The starting design is a nanobody set against a bacterial cupin type-2 domain-containing protein.

Target sequence: MIINPEEVPIQNSTNYPDEFKSIVAGRFRQRLGNFAGLTNFGVNLVKLTPGSASALRHWHSSQDEFIYIVEGELTLITDAGEEILTPGMAAGFPKNEANGHHLVNRSTQDAVYLEVGDRSNNDTAYYPDEDLIAKPSDDGKSTIFTRKDGTSYD

Starting nanobody: QVQLQESGGGLVQAGDSLRLSCAASGRTISTYYMGWFRQAPGKEREFVAGINDGGTGTHYADFVKGRFTISRDNVKNTVYLQMNSLKPEDTAVYYCAAQGPFAARLRLETVRYWGQGTQVTVSS

Predicted complex (target, then binder):
Amino acid sequence: MIINPEEVPIQNSTNYPDEFKSIVAGRFRQRLGNFAGLTNFGVNLVKLTPGSASALRHWHSSQDEFIYIVEGELTLITDAGEEILTPGMAAGFPKNEANGHHLVNRSTQDAVYLEVGDRSNNDTAYYPDEDLIAKPSDDGKSTIFTRKDGTSYD
Amino acid sequence: QVQLQESGGGLVQAGDSLRLSCAASGRTISTYYMGWFRQAPGKEREFVAGINDGGTGTHYADFVKGRFTISRDNVKNTVYLQMNSLKPEDTAVYYCAAQGPFAARLRLETVRYWGQGTQVTVSS
Repeated sequence: MIINPEEVPIQNSTNYPDEFKSIVAGRFRQRLGNFAGLTNFGVNLVKLTPGSASALRHWHSSQDEFIYIVEGELTLITDAGEEILTPGMAAGFPKNEANGHHLVNRSTQDAVYLEVGDRSNNDTAYYPDEDLIAKPSDDGKSTIFTRKDGTSYD
Repeated sequence: QVQLQESGGGLVQAGDSLRLSCAASGRTISTYYMGWFRQAPGKEREFVAGINDGGTGTHYADFVKGRFTISRDNVKNTVYLQMNSLKPEDTAVYYCAAQGPFAARLRLETVRYWGQGTQVTVSS
């Protein structure tokens, strides 16, 4: 199916607990894969405004991730440090590799990247910088956020 | 489909000001990166100014920085180019341009919609 980006809804929402929502306030997504009916992995076109992050810095137990820079400059922050990525550069993050990662727009202009993430079942997302863990709900239809000791956020 | 219609061009003297308008129809441009290109006779179309969907991010070609100001009114579905201190070398057809959602800036190769153009002529 050919995708015309002008027909794809733009989303600026997050399921993070309230205290963490601001970090992604300038993140805008088009869920291209969902629009085309793809189910095995997500393909999203993402815009980050200056100062915005792609997510809280994290890694996945069961899901591979891939990003490709389309426009602008983005800083990739990992356990190894920081690297500036420019258009045409890419990064991949294998499942079950404890290397917290995210993108931050430290420039003065909007930036755009393509993200691909697989949808393997029973995934846990770990957040090195926050007291936060994300797990699937019992029915697998949603994400449950807790503190690292298991207590819930309200 | 987005349809773009420029207005405000004309003949002026060097040092004068003009304000170009670009009215969009068919779809709201509130999520589009918008801007202006120009084409002088015998030259390739070149970028002039661009503005992001929120109106907070602007880009200008070096040859117009400080003289031209781009703005937008998403309620009126319109983009403006205020051109001050005009020079004879600013003589060109000025085209309004729209690039689809999620552009960081306008590029000639990726513009989705063009206006018909408006002539600006600056006499010395």

Residues are numbered sequentially along each chain, without an antibody numbering scheme. All structures and effects on binding come from computation, and none is measured.

The nanobody's CDR3 lays Phe102 across the target's Ile10 and the strands bearing Phe28 to Gln30 and Leu45 to Lys47. Acidic target residues flank this patch. Glu6 is met by the binder's Arg27, Tyr32, Arg112 and Tyr113, and Glu71 by its Arg105 and Arg107. In CDR2, Asp53 pairs with the target's Lys47, while Asn52 and His59 hydrogen-bond to the loop carrying Asp110 and Gln109.

## Variant 1: G57I and F102Q

With G57I and F102Q, predicted binding is improved. Gly57 in CDR2 had no steady contact, whereas isoleucine rests against the target's Pro50 and Gln109. Gln102 covers less of the strands than phenylalanine, but its amide hydrogen-bonds to the backbone of target Phe28 and Leu45. Elsewhere, the binder's Pro101 reaches Pro5 and its Arg27 loses a salt bridge to Glu6. Either change could be responsible, and both are carried forward.

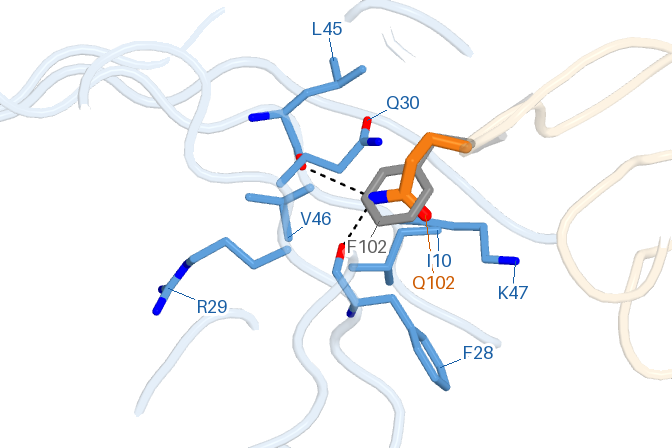
F102Q beside target Ile10, Phe28, Gln30 and Leu45, with the old side chain gray, the new one orange and target residues blue. The close-ups each come from a single predicted structure, whose polar contacts are dashed; only those that persist from model to model count as bonds in the text.

## Variant 2: T31I

T31I leaves predicted binding essentially unchanged. Threonine and isoleucine at this CDR1 position both lean on the target's Ile10, so the more hydrophobic side chain finds no new partner. The running best keeps threonine.

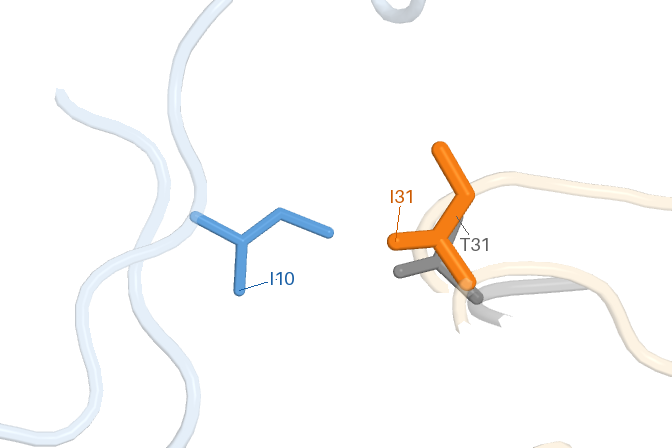
T31I next to target Ile10.

## Variant 3: Q99R

Q99R is predicted to stabilize the complex. Gln99 in CDR3 had no consistent partner, but arginine forms a salt bridge with the target's Glu71. Its length and positive charge plausibly explain the gain, and this variant becomes the running best.

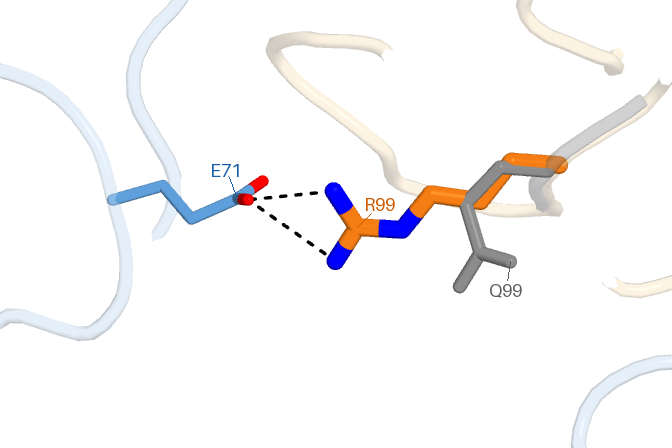
Q99R with target Glu71.

## Variant 4: T31W and Q102W

The variant carrying T31W and Q102W is far less likely to bind, by the model, and cannot be placed reliably. Thr31 touched the target's Ile10, and Gln102 bonded to the strand backbone. Two bulky indole rings may crowd these neighbouring sites, though their effects cannot be separated. Neither is kept.

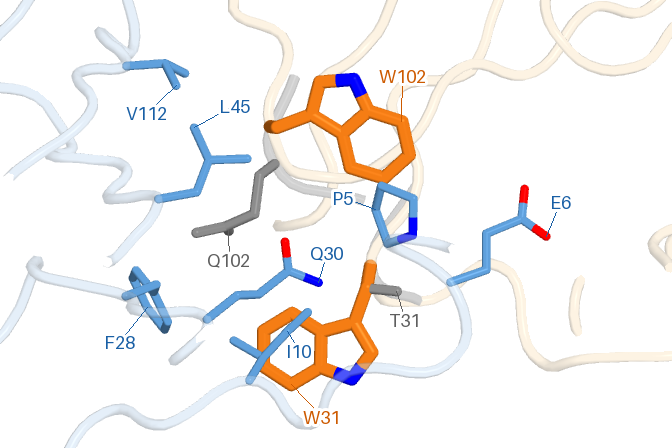
Q102W and T31W near target Ile10, Phe28, Gln30 and Leu45.

## Variant 5: T31I and H59V

Together, T31I and H59V improve predicted binding. Ile31 meets the target's Ile10 as threonine did, while Val59 gives up histidine's hydrogen bond to Gln109 and only grazes that residue. The earlier neutral result for T31I hints at H59V or the combination, but the contacts do not explain the gain. Both changes enter the running best.

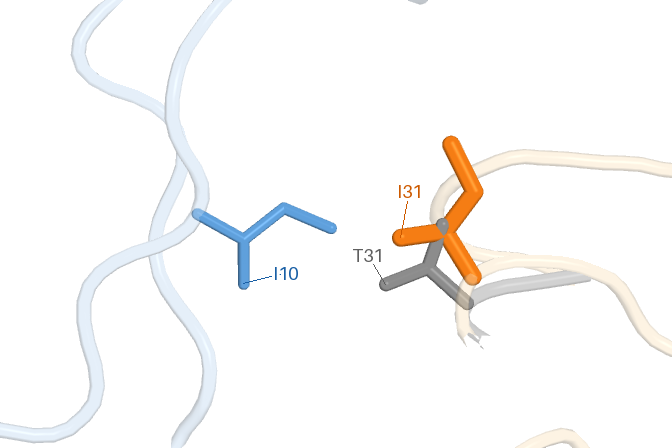
T31I against target Ile10.

## Variant 6: Q102F

Restoring phenylalanine with Q102F makes no appreciable difference to predicted binding. The ring forfeits glutamine's backbone hydrogen bonds but spreads over more of the target, including Ile10, Val46, Lys47 and Val112. Broad packing and directed polar bonds appear to be comparable solutions here, which suggests that G57I mattered in the first variant. Gln102 stays.

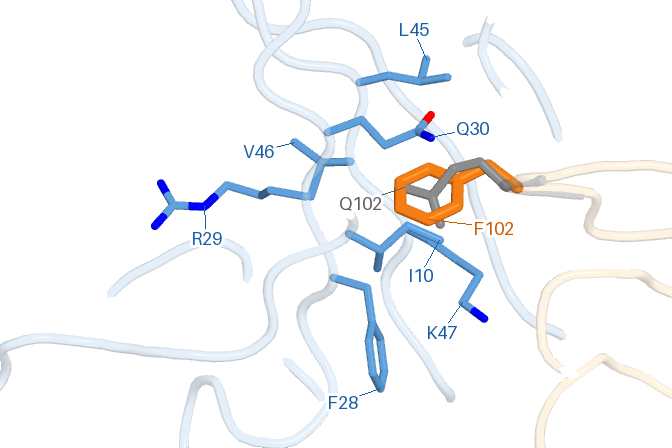
Q102F among target Ile10, Phe28 to Gln30 and Leu45 to Lys47.

## Variant 7: D53Q

D53Q is predicted to destabilize the complex severely, leaving no dependable pose. The binder's Asp53 pairs with the target's Lys47 while lying near the like-charged Asp110. A neutral amide would remove both attraction and repulsion, so the result suggests that the salt bridge matters more. Aspartate is retained.

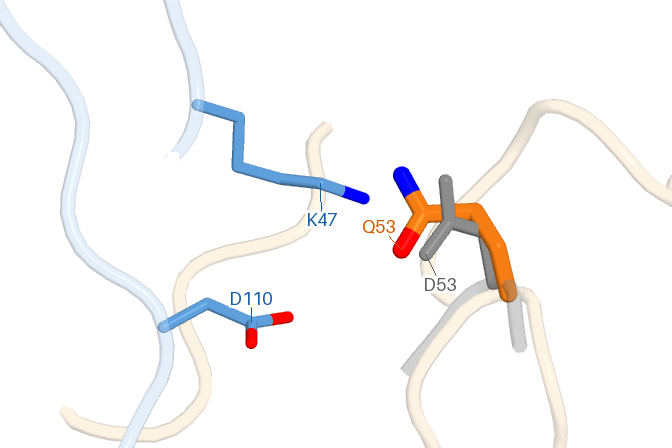
D53Q laid onto the earlier design's pose, near target Lys47 and Asp110.

## Variant 8: V59H and Q102I

Predicted binding falls sharply with V59H and Q102I. His59 recovers its hydrogen bond to the target's Gln109. Ile102 packs widely on the strands but loses the backbone bonds, and the binder's Arg105 leaves Glu71. Isoleucine offers neither an amide nor a flat ring, which may be costly, although the return of histidine could contribute. Both changes are dropped.

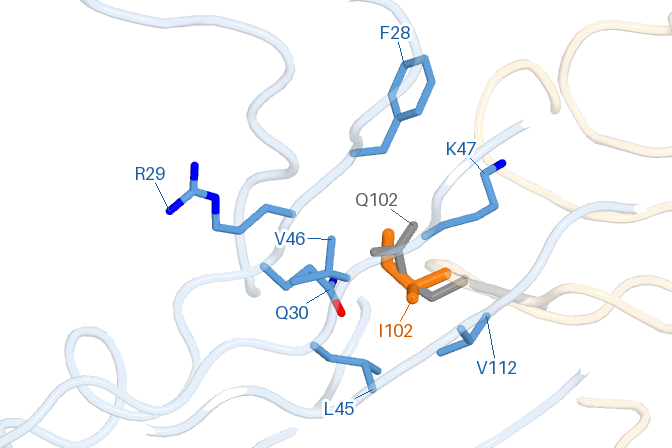
Q102I beside target Phe28, Gln30, Leu45, Lys47 and Val112.

## Variant 9: Y32A and D53Y

Y32A with D53Y makes the nanobody much less likely to bind, by the model, and its placement becomes uncertain. Alanine cannot reproduce Tyr32's packing and hydrogen bond with the target's Glu6, and tyrosine lacks Asp53's charge for Lys47. Either loss might suffice, and the running best stands.

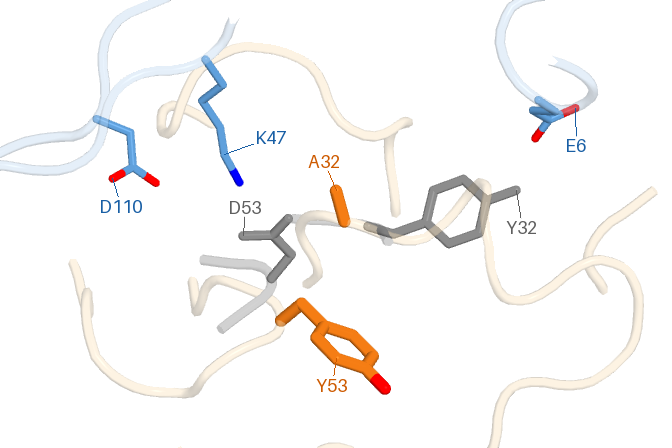
D53Y and Y32A laid onto the earlier design's pose, with target Glu6, Lys47 and Asp110.

## Variant 10: R112Y

Predicted binding is about the same after R112Y. Tyrosine at this CDR3 position still lies against the target's Glu6 but lacks arginine's salt bridge. That charge pair seems dispensable, perhaps because other binder residues still hydrogen-bond to the glutamate. The running best keeps Arg112.

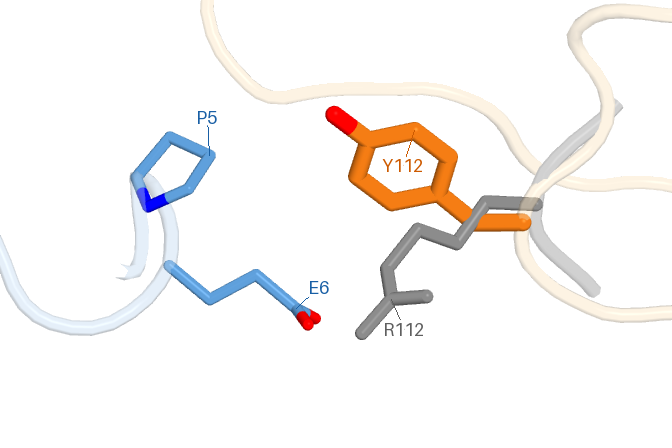
R112Y near target Pro5 and Glu6.

## Variant 11: R112L and Y113F

Combining R112L and Y113F greatly reduces predicted binding, and no trustworthy pose emerges. The changes remove a charge and a hydroxyl that both engaged the target's Glu6. Since the salt bridge could be spared in the previous variant, the hydroxyl is a reasonable suspect, but leucine may also fit poorly. Neither is adopted.

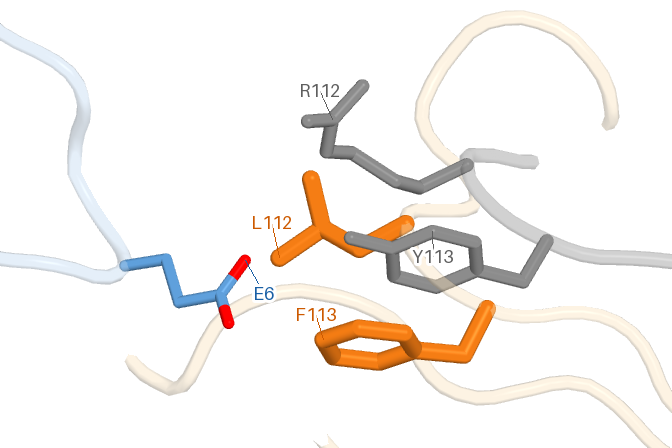
R112L and Y113F with target Glu6.

## Variant 12: R27K and A104K

R27K and A104K are predicted to destabilize the complex strongly, with no reliable placement. Arg27 hydrogen-bonded to the backbone of target Glu6. Ala104 nestled against Glu71, Asp110 and Ala111, bonding to Glu71 through its own backbone. Lysine may be too long for that space despite the nearby acids, or an inadequate substitute at position 27. Both are set aside.

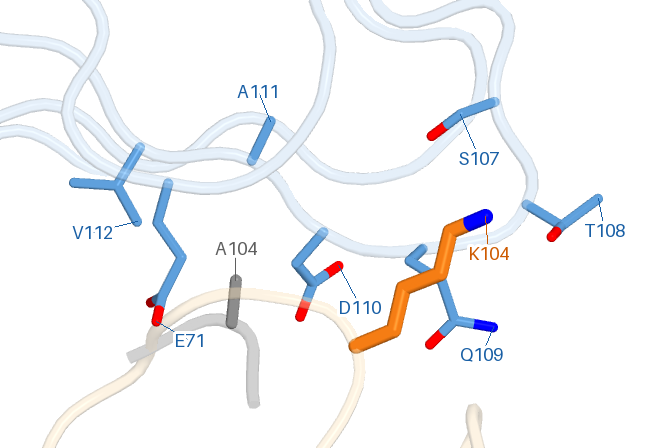
A104K laid onto the earlier design's pose, near target Glu71, Asp110 and Ala111.

## Variant 13: Y32R

By the model, Y32R is far less likely to bind, and its pose is unresolved. Although arginine complements the charge of the target's Glu6, it apparently cannot replace a rigid ring that both packs against the glutamate and presents a hydroxyl to it. Tyr32 remains.

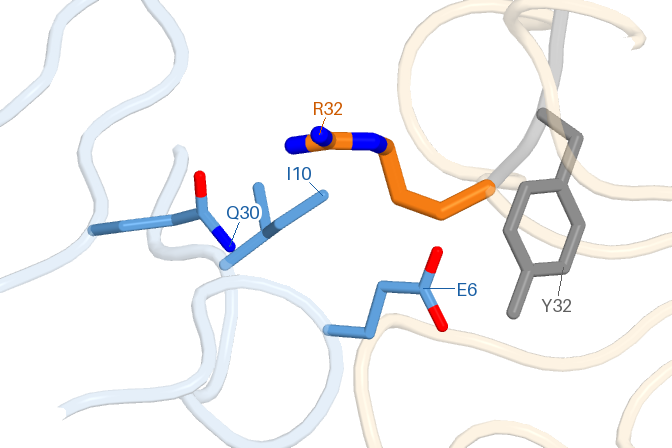
Y32R near target Glu6, Ile10 and Gln30.

## Variant 14: P101I and Q102F

Predicted binding is greatly reduced by P101I with Q102F. Pro101 lay on the target's Pro5 and Glu6, whereas isoleucine touches Pro5, Ile10 and Gln30. Phe102 packs as it did before, but the binder's Ile31 loses Ile10 and its Arg105 loses Glu71. Q102F alone was neutral on this background, which implicates P101I, possibly because proline holds CDR3 in shape. The variant is discarded.

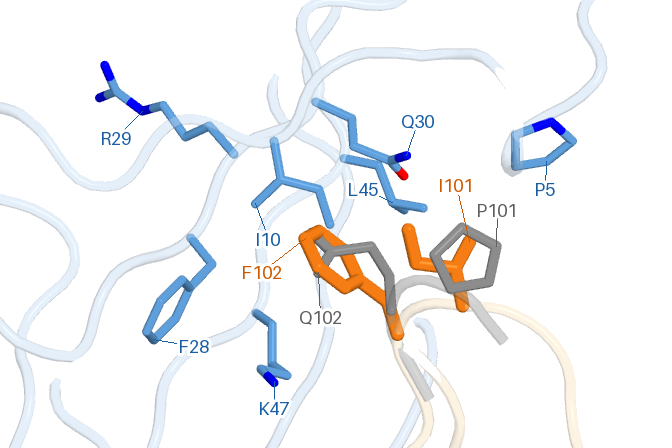
Q102F and P101I beside target Pro5, Ile10, Phe28, Gln30 and Leu45.

## Variant 15: Y32N and D53L

The pairing of Y32N and D53L is predicted to destabilize the complex heavily, and the model settles on no clear pose. Asparagine is polar but lacks tyrosine's reach and ring for the target's Glu6, and leucine cannot form a salt bridge with Lys47. The outcome fits earlier replacements at both positions without dividing the blame. The running best is unaltered.

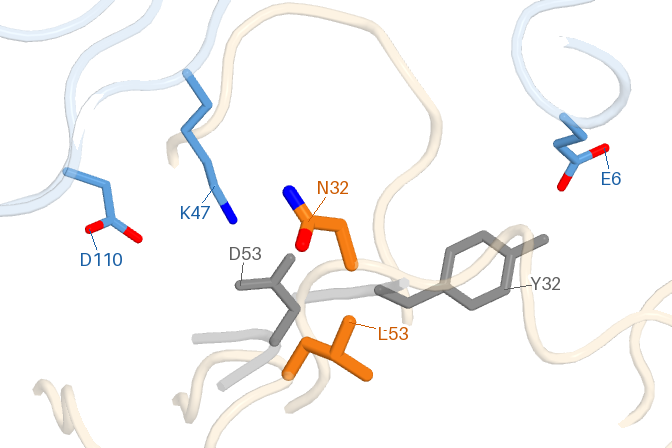
Y32N and D53L laid onto the earlier design's pose, with target Glu6, Lys47 and Asp110.

## Variant 16: G100S

G100S brings a large drop in predicted binding, and the nanobody can no longer be positioned with confidence. Gly100 has no steady target contact, so contacts offer no explanation. CDR3 may need a backbone conformation or tight fit that only glycine allows. Glycine is kept.

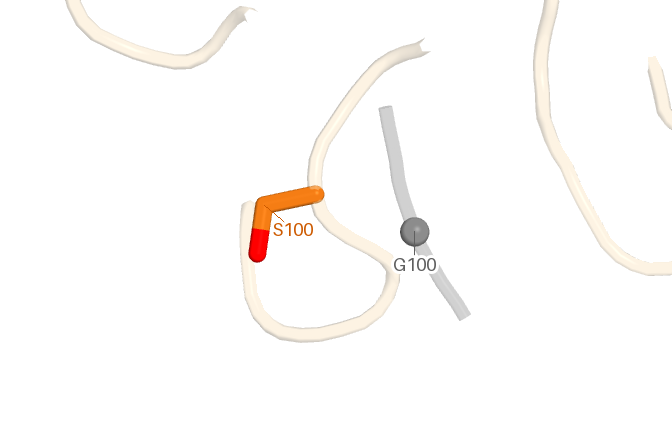
G100S laid onto the earlier design's pose, with no target residue close enough to draw.

## What the target asks of a binder

The best design overall is variant 5, carrying T31I, G57I, H59V, Q99R and F102Q. It is predicted to bind far better than the start, with a moderately confident interface.

Final nanobody: QVQLQESGGGLVQAGDSLRLSCAASGRTISIYYMGWFRQAPGKEREFVAGINDGGTITVYADFVKGRFTISRDNVKNTVYLQMNSLKPEDTAVYYCAARGPQAARLRLETVRYWGQGTQVTVSS

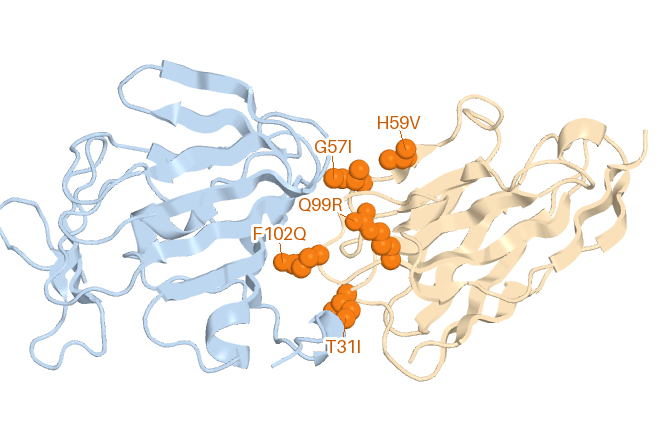
The final complex, with the target pale blue, the binder pale orange and side chains that differ from the start as orange spheres.

The predictions favor a binder that fills the target's strand patch from position 102, using either glutamine to bond to the backbone of Phe28 and Leu45 or phenylalanine to cover the surface. Around it, they favor Asp53 opposite the target's Lys47, Arg99 opposite Glu71, and Tyr32 on Glu6, probably aided by Tyr113. Position 112 accepts arginine or tyrosine, and position 31 threonine or isoleucine. Ile57 against the target's Pro50 and Gln109, and the smaller Val59, both accompany predicted gains, though neither is tested alone.

The predictions argue against neutralizing Asp53, replacing Tyr32 or disturbing Gly100 and Pro101. Tryptophan at 31 and 102, isoleucine at 102 and lysine at 27 and 104 also look unfavorable, on the weaker evidence of paired changes. An opposite charge or a wider spread of contacts does not by itself ensure better predicted binding.